# Substitutions in a nanobody against a transcription elongation factor

The target is a transcription elongation factor from Thermoprotei.

Target sequence: MGRRRKKRAIRKPHWRERRPPKVFQCPVCGAVSVVVKIEENEDGTRTAFISCSNPKCRMRSKIDNVPRLFTPVDVYSMFMDLYTEGKIKIWFEEAEEIEMERESGGVSEEEEE

Starting nanobody, numbered sequentially along the chain: EVQLVESGGGLVQAGGSLRLFCAASGFTVSDYNMAWLRQAPGKRREWVAYIMKNGVEAYADSVRDRFTISRDNAKNTVSLQMNSLKPEDTAIYFCAANNHENPLLKFLERAYDHWGQGTQVTVSS

Modelled complex:
């Protein structure tokens, strides 16, 4: 899945929203590290990308055809419902071979295996 | 008394499809997390796909849009539909099971309690 260009953001209010970006709890690793990004496709449909930024997890998922009025909170709620019901696919981004425990100095150089 | 028996392997041309099956006996597949792992010649065994007890499917990034894991509780089987096959998918494919609560353990080979014998998949160019 390549990086499909991102298209215009949904933001454009006068003053940048005054609330911090929402970060949600990951159902896989338990850390508060999940971000939701909603992107509009070239055909006008919307796809939401769910990403866990915990380097020990890196869970990814997506939901196609997100309703026009859905916010990131609505998407996260939908994702969690689908996850609990076992009705969603996830995958894990390629970085697991870097290390499994990171106590002795962490990732210090470009690892290769 | 627990057994996992894989079937469905074979020779297929690149771009083709193949479906693997794993028949379980001695336990109910819906009570376990079920996985497919593979071992290519000269390489370590690697995780490919996982279906959790609750039904969540998880995939390695390299196969996420090409492979589909499925569970059939009535037949007590797990299957792996493999589409758009590439020569680098050539490997012995193993079915495996565990009952751990932490989904991140799927990467750890020693976390699997039961293993099948493996079935060969060969993808020619």
């Amino acid at each position: 899945m390549g990086r499909r260009r991102k298209k215009r953001a949904i933001r454009k209010p006068h003053w940048r929203e005054r609330r911090p970006p929402k970060v949600f709890q990951c159902p896989v690793c338990g850390a508060v590290s999940v971000v939701v990004k909603i992107e509009e496709n070239e055909d006008g449909t919307r796809t939401a990308f769910i990403s866990c930024s915990n380097p020990k997890c890196r869970m990814r998922s997506k939901i196609d055809n997100v309703p026009r009025l859905f916010t990131p909170v609505d998407v996260y709620s939908m994702f969690m419902d689908l996850y609990t019901e076992g009705k969603i696919k996830i995958w894990f981004e390629e970085a697991e071979e870097i290390e499994m425990e990171r106590e002795s100095g962490g990732v210090s150089e470009e690892e290769e295996e | 008394e627990v057994q996992l028996v894989e079937s469905g392997g074979g020779l297929v041309q690149a771009g083709g499809s193949l479906r693997l099956f794993c028949a379980a006996s001695g336990f109910t597949v819906s009570d376990y997390n079920m996985a497919w792992l593979r071992q290519a010649p000269g390489k370590r065994r690697e995780w490919v796909a996982y279906i959790m007890k609750n039904g969540v499917e998880a995939y390695a990034d390299s196969v996420r849009d090409r492979f589909t894991i499925s569970r059939d509780n009535a037949k007590n089987t797990v299957s792996l539909q493999m589409n758009s096959l590439k020569p680098e998918d050539t490997a012995i494919y193993f079915c495996a099971a565990n009952n751990h609560e932490n989904p991140l353990l799927k990467f750890l080979e020693r976390a699997y309690d039961h293993w099948g014998q493996g079935t060969q998949v060969t993808v020619s160019s």

All structures and binding effects described here come from prediction rather than measurement.

## 1. A58V

What happens when A58, in the binder's CDR2 loop, grows into a valine? The variant is predicted to bind worse, so the starting design remains the current lead. Valine rests against target I90 and F92 just as alanine does, but the binder shifts. Branching so close to the backbone may be awkward here, even beside hydrophobic partners.

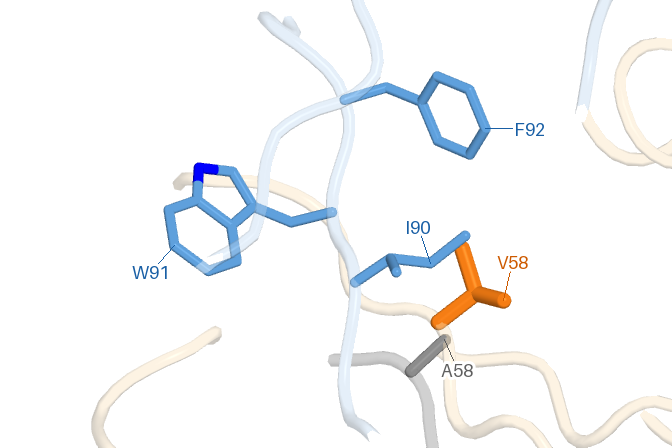
A58V near target I90, W91 and F92, with the old side chain in gray, the new one in orange and target residues in blue. Dashes in these pictures mark polar contacts in a single prediction; only those that persist from model to model count as bonds in the text.

## 2. A58K/Y59H/L104D

How does the binder respond to A58K/Y59H in CDR2 together with L104D in CDR3? Predicted binding is far weaker, and all three are dropped. In the current lead, A58 touches target I90 and F92, Y59 lies against target K89, and L104 meets target V28 and C57. The variant cannot be placed reliably on the target. Putting charges into nonpolar contacts is a plausible cause, but no single substitution can be blamed.

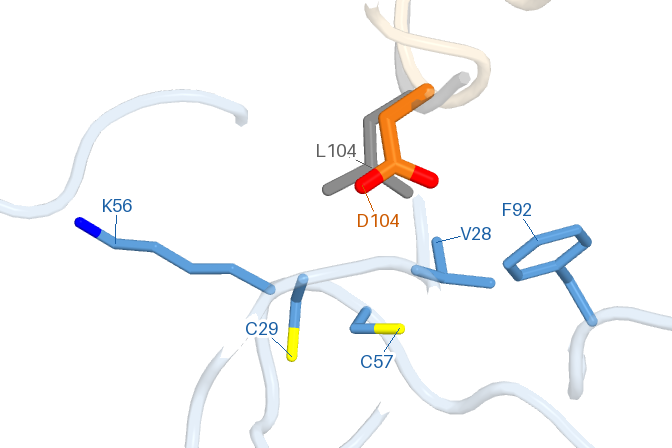
L104D near target V28, C29 and C57, with the variant laid onto the earlier design's pose.

## 3. Y59H

What does Y59H do alone? It is predicted to weaken binding, so tyrosine stays. Histidine keeps the backbone hydrogen bonds to target I90 and F92 but loses tyrosine's packing against target K89. The penalty is smaller than in step 2, suggesting that the other substitutions there added to the damage.

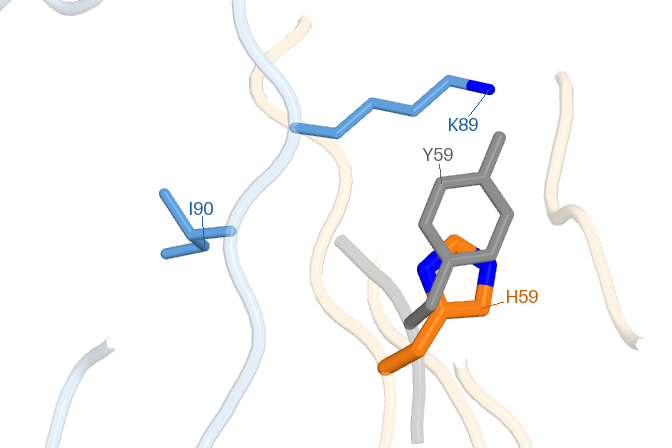
Y59H beside target K89 and I90.

## 4. Y59T

And if the same position becomes threonine? Predicted binding is about unchanged, and the current lead stands. The binder shifts, keeping its backbone bonds to target I90 and F92 while again giving up target K89. Losing that contact therefore cannot by itself explain the histidine result. Perhaps threonine, which favors extended strands, compensates by suiting the backbone pairing.

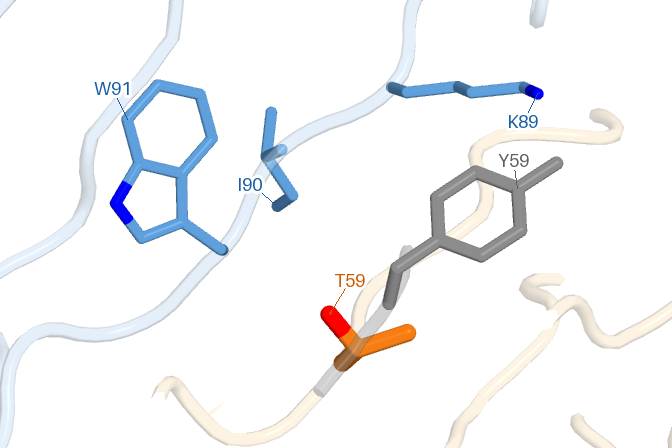
Y59T beside target K89, I90 and W91.

## 5. E101P

What follows from a proline in place of the binder's E101, in CDR3? The predicted effect is positive, and E101P enters the current lead. Neither residue makes steady contact with the target, so the contacts offer no explanation. Proline may restrict the loop to a useful shape, or removing a negative charge may help near the target's glutamate-rich tail.

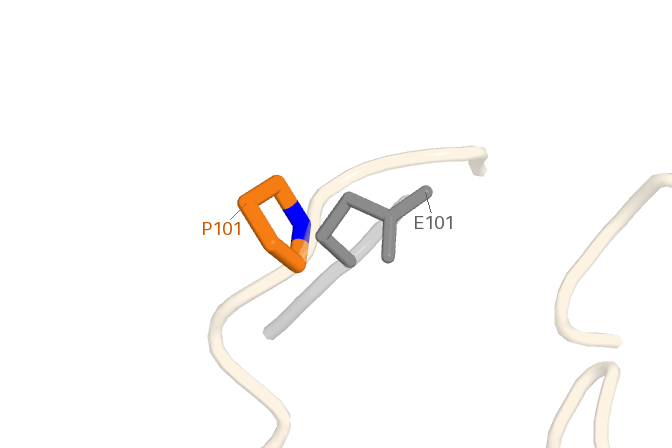
E101P, with no target residue close enough to be drawn.

## 6. L105R

Does it matter if L105, also in CDR3, becomes arginine? The variant is predicted to bind better, and L105R is carried forward. Neither side chain holds a steady target contact at this stage. The binder shifts, bringing its framework E46 near target E96, a meeting of like charges that hardly explains a gain. Longer-range attraction between arginine and the acidic tail is one possibility.

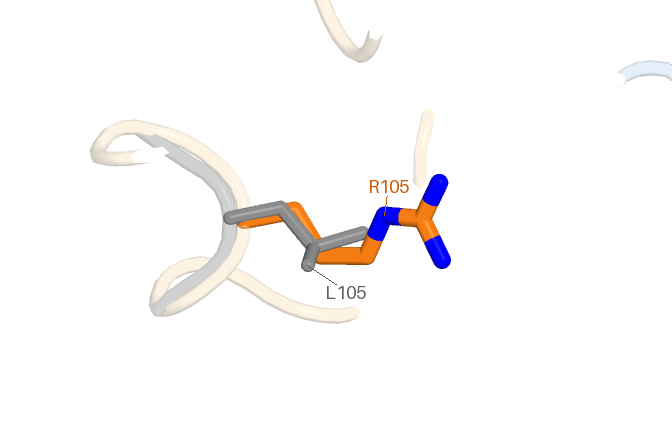
L105R, with the old binder laid onto the new pose and no target residue near enough to draw.

## 7. H100S

What about replacing the CDR3 histidine H100 with a small serine? Predicted binding stays much the same, and the substitution is not kept at this step. Neither residue engages the target steadily. The binder moves and its E46 is no longer close to target E96, which suggests that this pairing of like charges is no major burden.

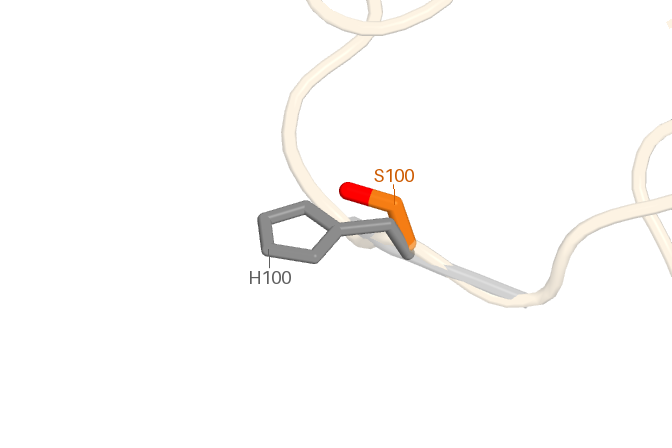
H100S, with the old binder laid onto the new pose and no target residue within drawing range.

## 8. R110K

Are arginine and lysine interchangeable at binder position 110, in CDR3? The predicted effect of R110K is neutral, and arginine stays. R110 lies against target R102 and forms a salt bridge with target E109, whereas lysine holds neither contact. That bridge may be worth little, or retaining the positive charge may be enough.

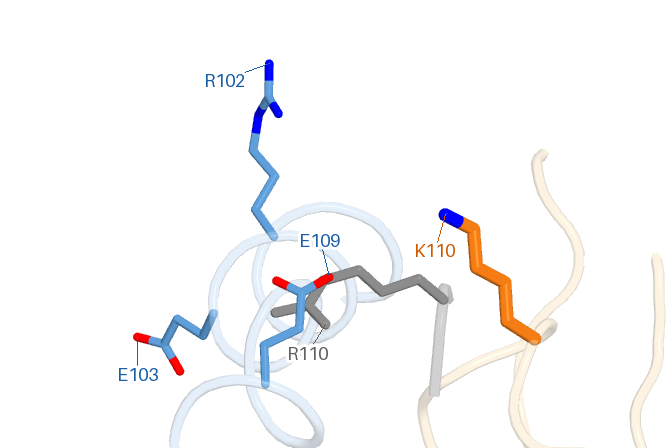
R110K near target R102, E103 and E109.

## 9. A58N

How does asparagine fare at binder position 58? A58N is predicted to bind about as well as the current lead, which keeps alanine. Asparagine maintains the packing against target I90 and F92, while binder E46 is no longer near target E96. Since it is roughly as large as valine, shape may matter more than size here, although step 1 used a different background.

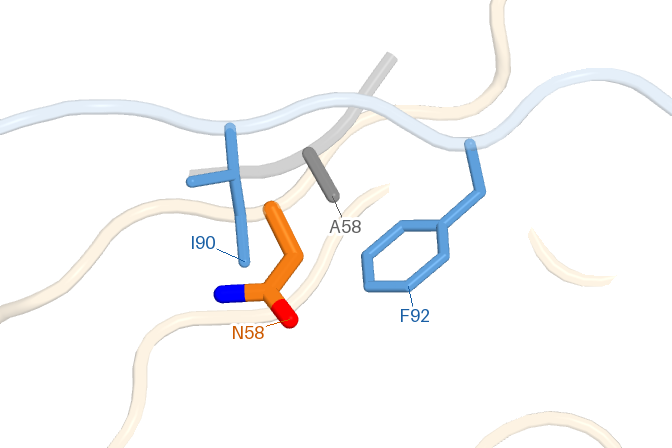
A58N beside target I90 and F92.

## 10. T28S/H100S/K106M

What comes of combining T28S in CDR1 with H100S/K106M in CDR3? Together they are predicted to strengthen binding, and all three join the current lead. Positions 28 and 100 have no steady target contact before or after. Methionine takes over lysine's contact with target F92, while binder A58 loses touch with that ring and binder L104 with target C57.

An uncharged, flexible methionine suits an aromatic neighbor, and H100S alone made little difference. K106M is thus a plausible contributor, but this step does not isolate it.

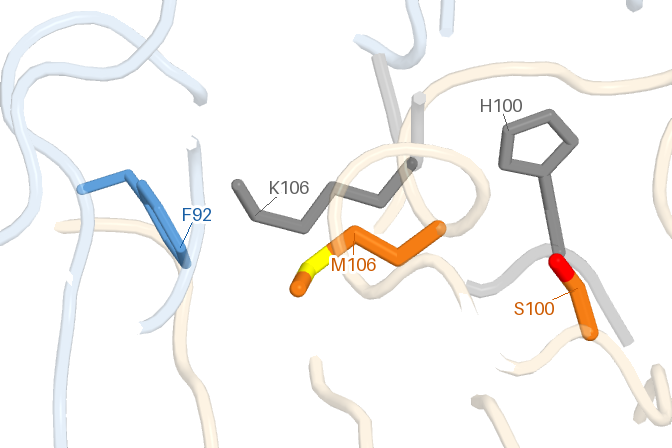
K106M and H100S, shown with target F92.

## 11. Y112F

What if the binder's Y112, in CDR3, becomes phenylalanine? The predicted effect is negative, and tyrosine is retained. Neither ring touches the target steadily, yet the binder shifts. Only a hydroxyl has been removed, so that group may help hold the loop in shape, something the target contacts cannot confirm.

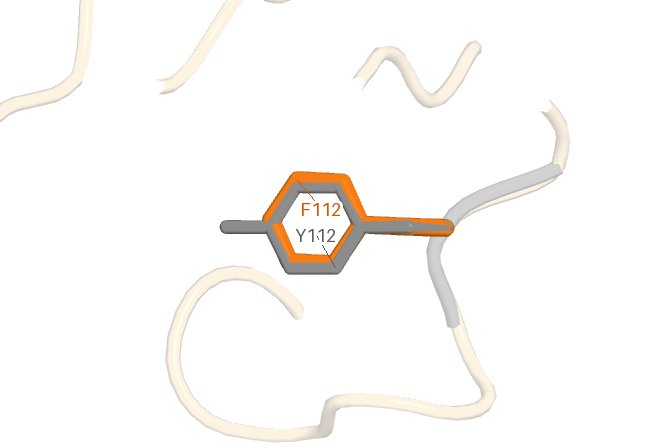
Y112F, with the old binder laid onto the new pose and no target residue close enough to show.

## 12. Y112M

How does methionine compare at the same position? Y112M is predicted to bind far worse than the current lead and is discarded. Position 112 still lacks a steady target contact, but the binder moves: its M106 leaves target F92, its L104 regains target C57, and its R64 approaches the similarly charged target K62. Both results at this position fit a structural role for tyrosine, with the ring and the hydroxyl each contributing.

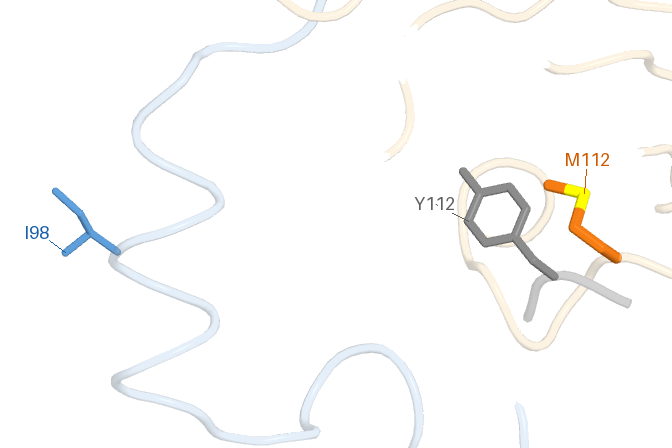
Y112M, shown with target I98.

## 13. E109L

What happens when the binder's own E109, in CDR3, becomes leucine? Predicted binding hardly changes, and glutamate stays. The pose shifts, but neither residue has a steady partner on the target. Removing a negative charge evidently brings no automatic benefit, despite the target's acidic tail.

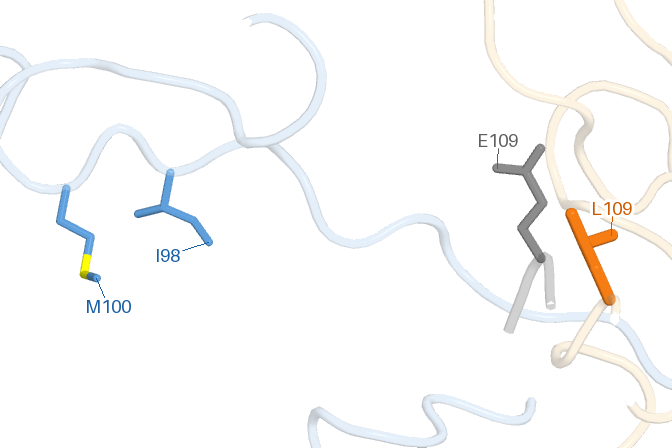
Binder E109L near target I98 and M100.

## 14. E57T

What does threonine do in place of E57, in CDR2? The predicted effect is neutral, leaving the current lead as it is. Backbone hydrogen bonds to target I88 and I90 survive. Glutamate's packing against target K89 disappears, while binder R64 gains a backbone hydrogen bond to that lysine in the shifted pose. As with Y59T, threonine seems compatible with pairing along this strand.

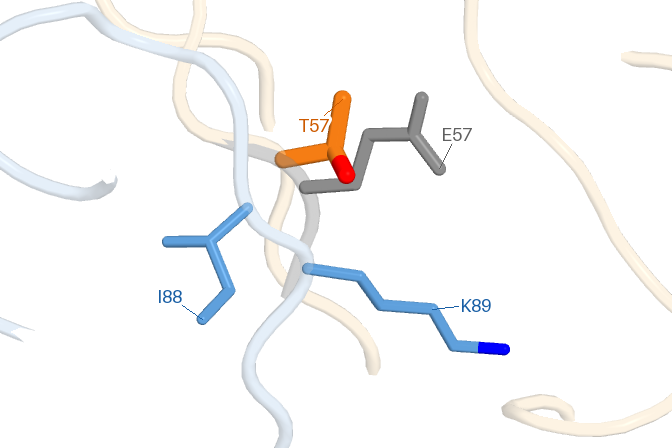
E57T beside target I88 and K89.

## 15. V56Y/E57Y/E109V

Where does V56Y/E57Y in CDR2, combined with E109V in CDR3, leave the design? Predicted binding is much weaker, and none of the three is kept. In the current lead, V56 nestles against target Y83, G86 and I90, while E57 pairs with the target's backbone. No dependable arrangement emerges for the variant. Bulky rings may crowd this closely fitted stretch, though the substitutions' effects cannot be separated.

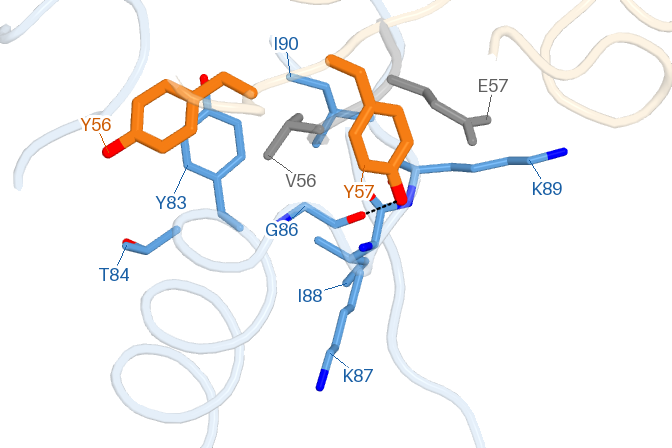
V56Y and E57Y near target Y83, G86, I88, K89 and I90.

## 16. L108N

What if the binder's L108, in CDR3, gives way to a polar asparagine? The variant is predicted to bind about equally well and is not adopted. Leucine rests against target E109, whereas asparagine finds no lasting contact as the binder shifts. This packing against the tail appears to contribute little.

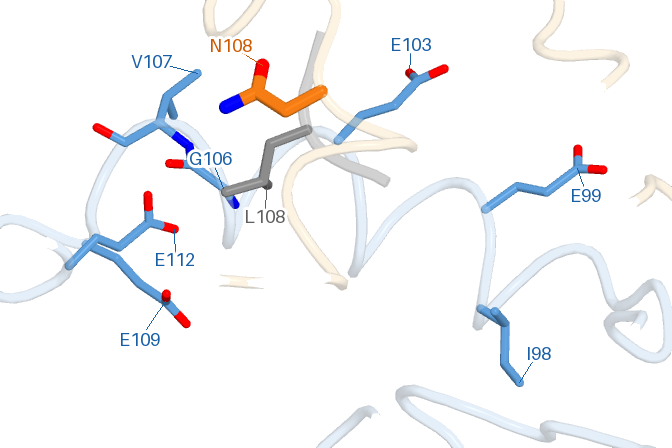
L108N with nearby target residues including I98, V107 and E109.

## 17. N102R

How does an arginine at binder N102, in CDR3, affect things? Predicted binding is essentially the same, so asparagine remains. N102 only grazes target V28 and E113, and arginine makes no steady contact. Elsewhere, binder L37, L104 and F107 gain packing against target M100, C57 and I98, respectively. Added contacts need not mean stronger predicted binding.

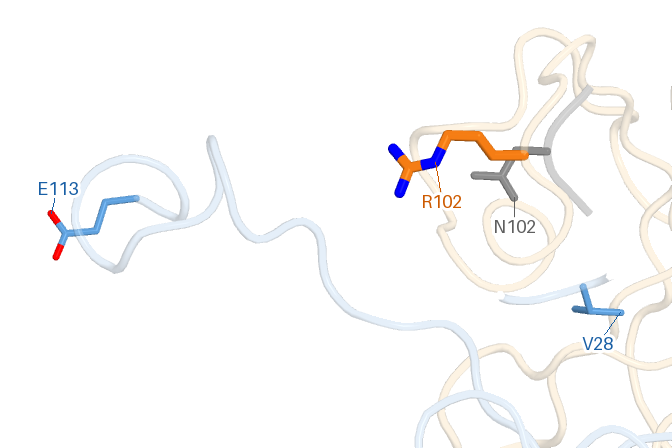
N102R near target V28 and E113.

## The resulting design and what the predictions favor

The best design overall is the one from step 10. It carries T28S/H100S/E101P/L105R/K106M and is predicted to bind far better than the starting nanobody, with a confidently modelled interface.

Final sequence: EVQLVESGGGLVQAGGSLRLFCAASGFSVSDYNMAWLRQAPGKRREWVAYIMKNGVEAYADSVRDRFTISRDNAKNTVSLQMNSLKPEDTAIYFCAANNSPNPLRMFLERAYDHWGQGTQVTVSS

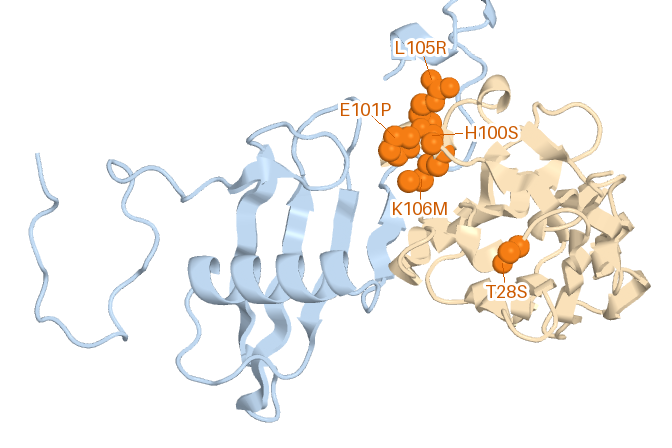
The whole final complex, with the target in pale blue, the binder in pale orange and side chains that differ from the start as orange spheres.

The predictions favor a binder whose CDR2 pairs with the target's strand, backbone to backbone: binder E57 with target I88 and I90, and binder Y59 with target I90 and F92. Threonine is tolerated at either position, whereas histidine at 59 is disfavored. Alongside, binder N54 hydrogen-bonds to the backbone of target Y83, and the compact V56 fits against target Y83, G86 and I90. Position 58 accepts alanine or asparagine more readily than valine.

Nonpolar contacts surround this pairing. Binder W47, M106 and F107 gather on target F92, binder P103 and L104 cover target V28, and framework D61 and R64 lie against target W91. Toward the acidic tail, the final model has salt bridges from binder R44 to target E103 and from binder R105 to target E113, the latter not seen when that arginine first arrives. Positive charge seems useful only in particular places, since arginine at binder position 102 adds no clear gain.

Within CDR3, the predictions favor proline at 101, arginine at 105 and tyrosine at 112, with methionine at 106 supported only as part of a combination. Binder positions 102, 108, 109 and 110 tolerate the single substitutions tried. The predictions argue against replacing Y112, even though it has no steady target contact, and, on the evidence of combined substitutions only, against charges at 58 and 104 or bulky rings at 56 and 57.